The starting design was an 88-residue helical minibinder, modelled against a predicted Cro/CI family transcriptional regulator from Desulfobacteraceae, or possibly one domain of it.

Target: MQDMDDFIIEQLKENPGLIPDLLRDTLQDLNSEDDNFKSLMKTIFYITKSKDGGVSELARKTGLTRQSLYRMFKKGNPTLKTLVSILNGLGVRLEIKAIHG

Starting design: SGKERRKQELIAEAEAIVKILMALMREIGALPKGDPRRKGIKKQLRKYVAKLTAVRKELEALADNDYEEDIVLGLKANIPLANLFIAG

The structures and binding effects described here were all computed, and none was measured.

Binder helix 1 lay along the target's N-terminal stretch, with V18 against target M4 and with M22, M25 and R26 around target F7. Helix 3 reached the same stretch through I71, L75, N78 and L81, and extended to target L18, L22 and Y46. Binder R26, R56 and D70 formed salt bridges with target E10, D34 and K42, respectively. Each candidate was made from the baseline, the best design up to that point, and compared with it.

## Candidate 1: L75A

When introduced into this binder, L75A was predicted to impair binding severely. The leucine in helix 3 had rested against target M1 and M4, whereas alanine only grazed M4. Shortening the side chain probably left these flexible, nonpolar methionines poorly covered.

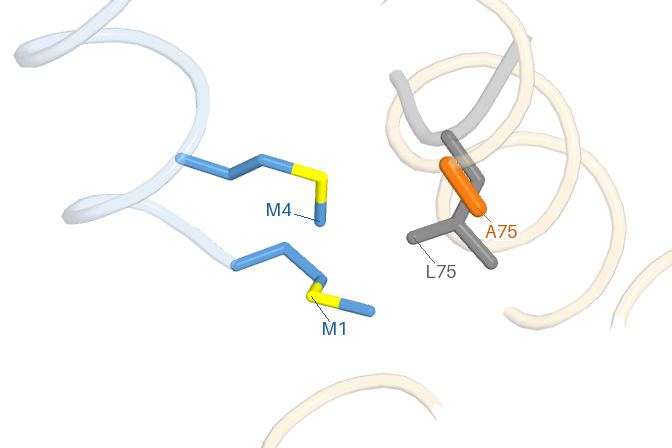
L75A beside target M1 and M4, with the old side chain in gray, the new one in orange and target residues in blue. Throughout, dashed lines are the polar contacts of just the one model drawn; the text follows the consensus of the predictions, so the two can differ.

## Candidate 2: M22S

With M22S, predicted binding held roughly steady. The methionine in helix 1 had touched target D3 and F7. Serine kept F7 and made a backbone hydrogen bond to target Q11. Binder M25 and R26 left F7 while V18 and K19 met it, so rearranged packing may have made up for the smaller side chain.

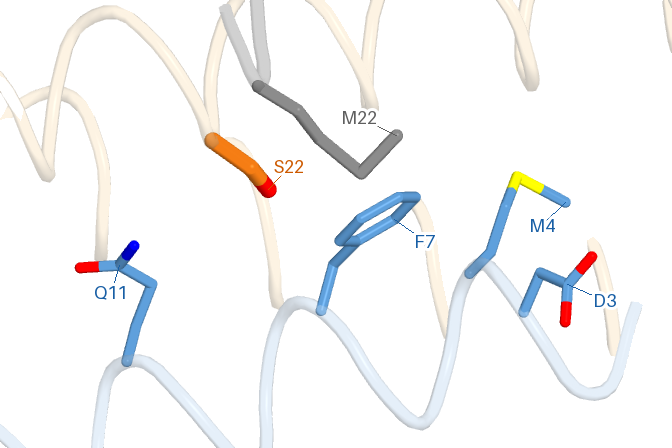
M22S with target D3, M4, F7 and Q11.

## Candidate 3: V18A+L75F+L84M

V18A+L75F+L84M yielded a binder expected to grip the target less firmly than the baseline. Alanine nearly lost the valine's contact with target M4, and phenylalanine kept M4 but not M1. Methionine preserved the leucine's contacts with target L18, D21 and L22. Thinner packing around the target's N-terminus is a plausible cause, though no substitution could be blamed individually.

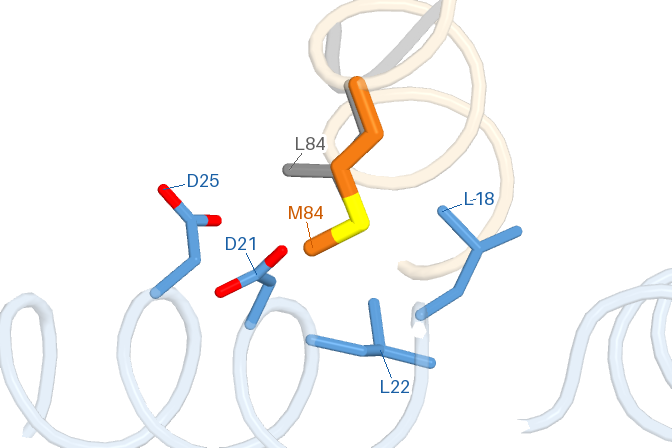
L84M with target L18, D21, L22 and D25.

## Candidate 4: D70L+L75I+P80D

Introducing D70L+L75I+P80D had little effect on computed binding. D70L removed a salt bridge to target K42 but also a likely repulsion from target D5. Isoleucine only brushed target M4, and the new aspartate sat near the like-charged target D29. Binder K76 gained a salt bridge to D29, so gains may have offset losses, even the reduced packing at position 75.

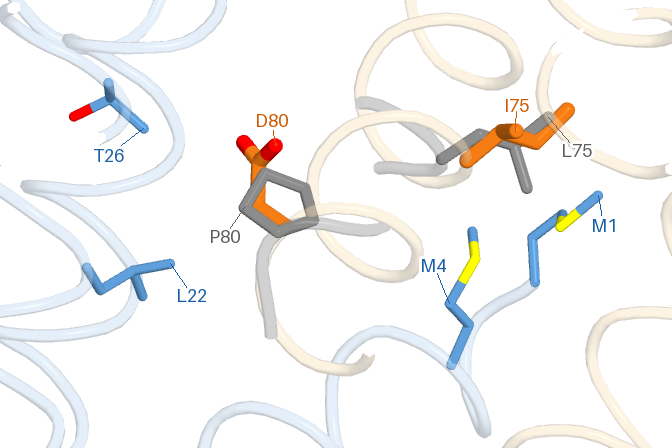
L75I and P80D with target M1, M4, L22 and T26.

## Candidate 5: L73N

With L73N, modelled binding stayed about level. Leucine had lain across target K38, S39 and K42, and asparagine retained only K38, while binder K76 gained hydrogen bonds to target N36 and the D35 backbone. This polar patch apparently did not need a hydrophobic partner.

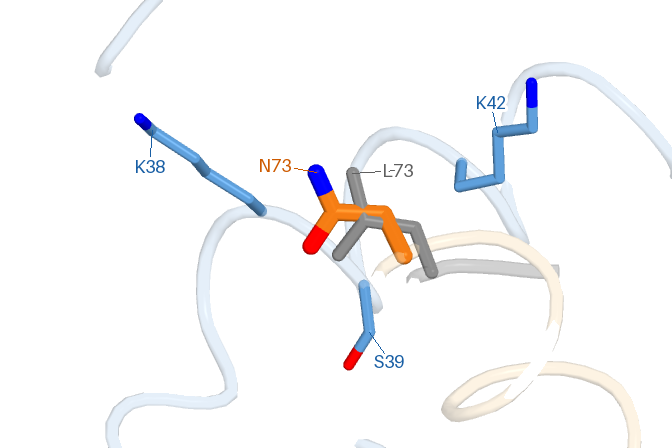
L73N with target K38, S39 and K42.

## Candidate 6: M22L

M22L yielded a binder predicted to hold the target far less firmly. Leucine touched target D3 and F7 just as methionine had, so the contacts did not explain the loss. Its branched shape may have fitted poorly where unbranched methionine and small serine were accommodated.

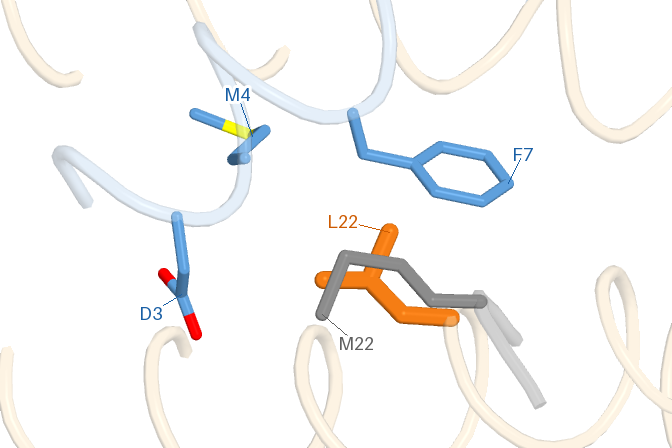
M22L with target D3, M4 and F7.

## Candidate 7: E60K

In this binder, E60K was predicted to impair binding. Neither glutamate nor lysine at this helix 2 position made steady contact with the target. A positive charge might seem suited to the nearby acidic target residues, but no salt bridge formed, and the cause of the decline remained unclear.

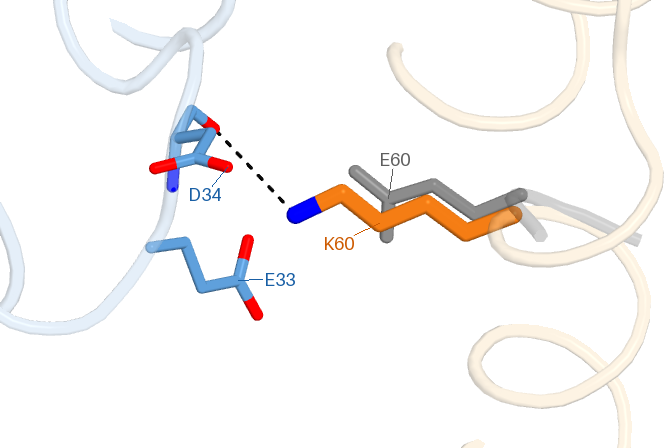
E60K with target E33 and D34.

## Candidate 8: F85L

With F85L, computed binding weakened. The phenylalanine near the end of helix 3 had leaned on target L18, whereas leucine scarcely reached L18 or Q11. Binder L81 also lost target F7, and binder L84 lost L18, suggesting that the larger ring helped seat this end of the helix.

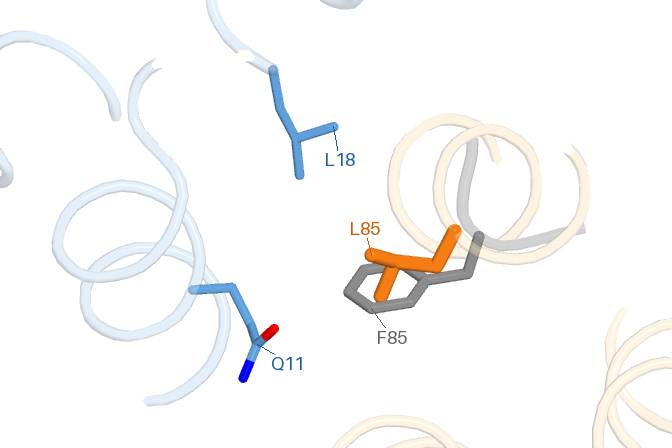
F85L with target Q11 and L18.

## Candidate 9: M22V

M22V gave a binder expected to grip less firmly than the baseline. Valine kept target F7 but lost D3. Serine had lost D3 without penalty, so a likelier explanation is that valine, like leucine, brought awkward branching to this position.

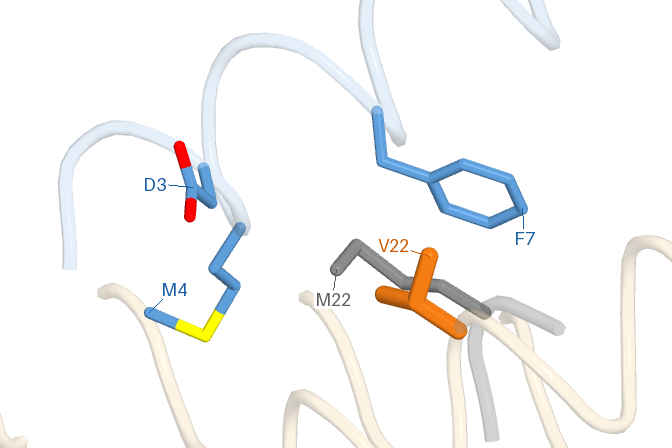
M22V with target D3, M4 and F7.

## Candidate 10: L75W

When introduced, L75W impaired predicted binding. Tryptophan contacted target M4 but gave up M1, as phenylalanine had. A broad, rigid ring seemingly could not reproduce the leucine's fit against both methionines, despite offering more nonpolar surface.

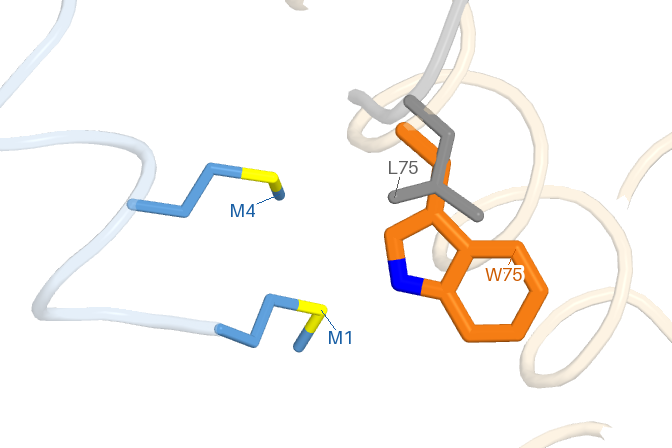
L75W with target M1 and M4.

## Candidate 11: E60P

With E60P, modelled binding weakened sharply. Position 60 still had no steady target contact, but binder L75 lost its packing against target M4. Proline lacks the backbone NH needed for helical hydrogen bonding, so it may have distorted helix 2 and shifted the interface indirectly.

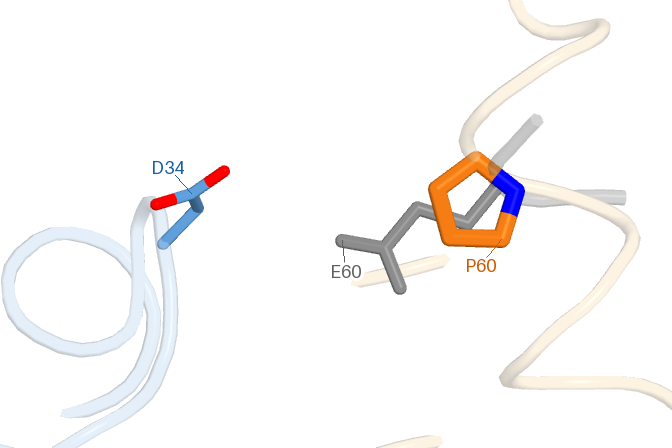
E60P with target D34.

## Candidate 12: A14W

A14W produced a binder with a much weaker predicted grip. The alanine in helix 1 had only skimmed target M1, and tryptophan packed against it. However, binder I71 lost M1 and binder L75 lost target M4. The bulky ring probably won its own contact by crowding out established ones.

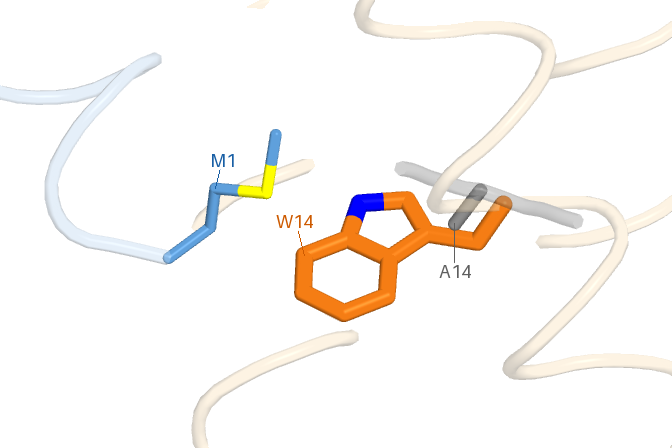
A14W with target M1.

## Candidate 13: L73F+L81I+L84F

Together, L73F+L81I+L84F were predicted to impair binding. Binder F73 added target D35 to the leucine's contacts, and binder I81 exchanged target F7 for L18. Binder F84 kept L18 but traded target D21 and L22 for N15. Moving nonpolar side chains off F7 and L22 may have been costly, although the individual effects were not separated.

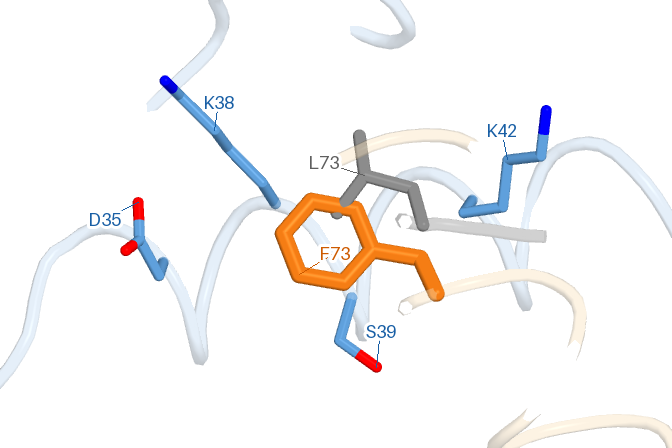
L73F with target D35, K38, S39 and K42.

## Candidate 14: E60Q+L73N+P80K

With E60Q+L73N+P80K, predicted binding improved, and this candidate became the baseline. The proline in helix 3 had hardly touched target L22 and D25. Lysine packed against both and against T26, and formed a salt bridge with target D29. Binder Q60 just grazed target D34, while binder N73 maintained contact with target K38, S39 and K42.

A long, positive side chain suits this acidic patch, and L73N alone had been neutral, which makes P80K an appealing explanation. It was never tested alone, however, so the credit belonged to the combination.

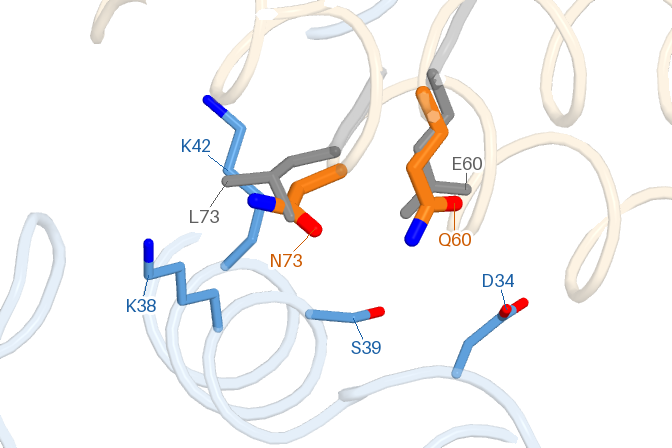
L73N and E60Q with target D34, K38, S39 and K42.

## Candidate 15: D70Q+L81E+F85W

D70Q+L81E+F85W yielded a binder predicted to grip far less firmly than the new baseline, though its position on the target was too uncertain to assign contacts. Previously, binder D70 had paired with target K42, L81 had packed against target F7, I8 and Q11, and F85 had lightly touched Q11. Placing a charge against the nonpolar F7 and I8 could have been damaging, but the other substitutions may also have contributed.

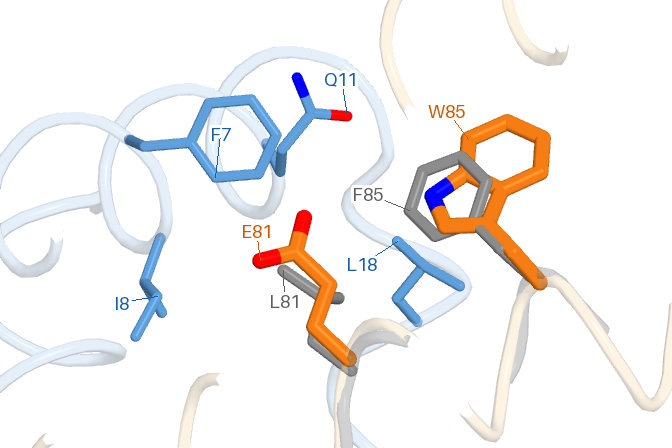
L81E and F85W with target F7, I8, Q11 and L18, shown with the variant laid onto the earlier design's pose.

## Candidate 16: N78F

When introduced into the baseline, N78F improved computed binding and was kept. The asparagine in helix 3 had packed only against target M4, whereas phenylalanine reached M4, F7 and I8. Binder L81 gave up F7, but binder L75 gained contact with target M1. Replacing a polar amide with an aromatic ring probably covered this hydrophobic face more completely.

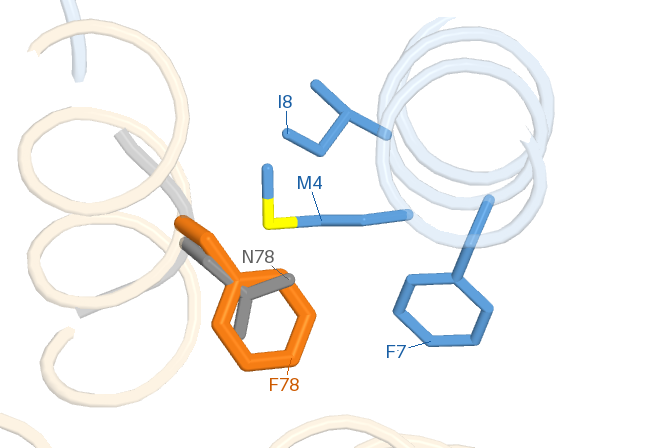
N78F with target M4, F7 and I8.

## The resulting design

The best design carried E60Q+L73N+N78F+P80K. It had a confidently modelled interface and was predicted to bind far better than the starting design.

Final design: SGKERRKQELIAEAEAIVKILMALMREIGALPKGDPRRKGIKKQLRKYVAKLTAVRKELQALADNDYEEDIVNGLKAFIKLANLFIAG

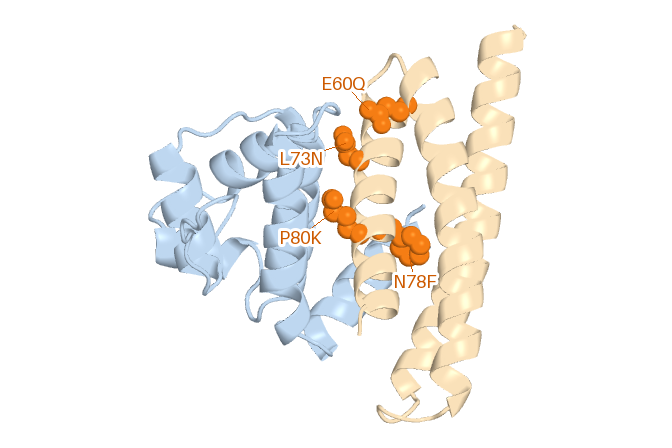
The whole final complex, with the target in pale blue, the binder in pale orange and side chains that differ from the start as orange spheres.

## What this target wants

The predictions favor closely fitted nonpolar packing on target M1, M4, F7 and I8. On the binder, that means phenylalanine at 78 and leucine at 75, supported by V18, M22, M25, I71 and L81. Position 22 tolerated serine as well as methionine. Binder L84 covers target L18 and L22, and phenylalanine was preferred to leucine at 85.

Around this core, the predictions favor complementary charges: binder K80 facing target D29, R26 facing E10, R56 and K76 facing D34, and the acidic E69 and D70 facing target K38 and K42. Binder position 73 can be polar.

They disfavor alanine or tryptophan at binder position 75, leucine or valine at 22, tryptophan at 14, and lysine or proline at 60. A charge at 81 is also suspect, though it was tried only in combination. Added bulk looked useful where it extended nonpolar packing, as at 78, and costly where it displaced contacts with the target's N-terminal methionines.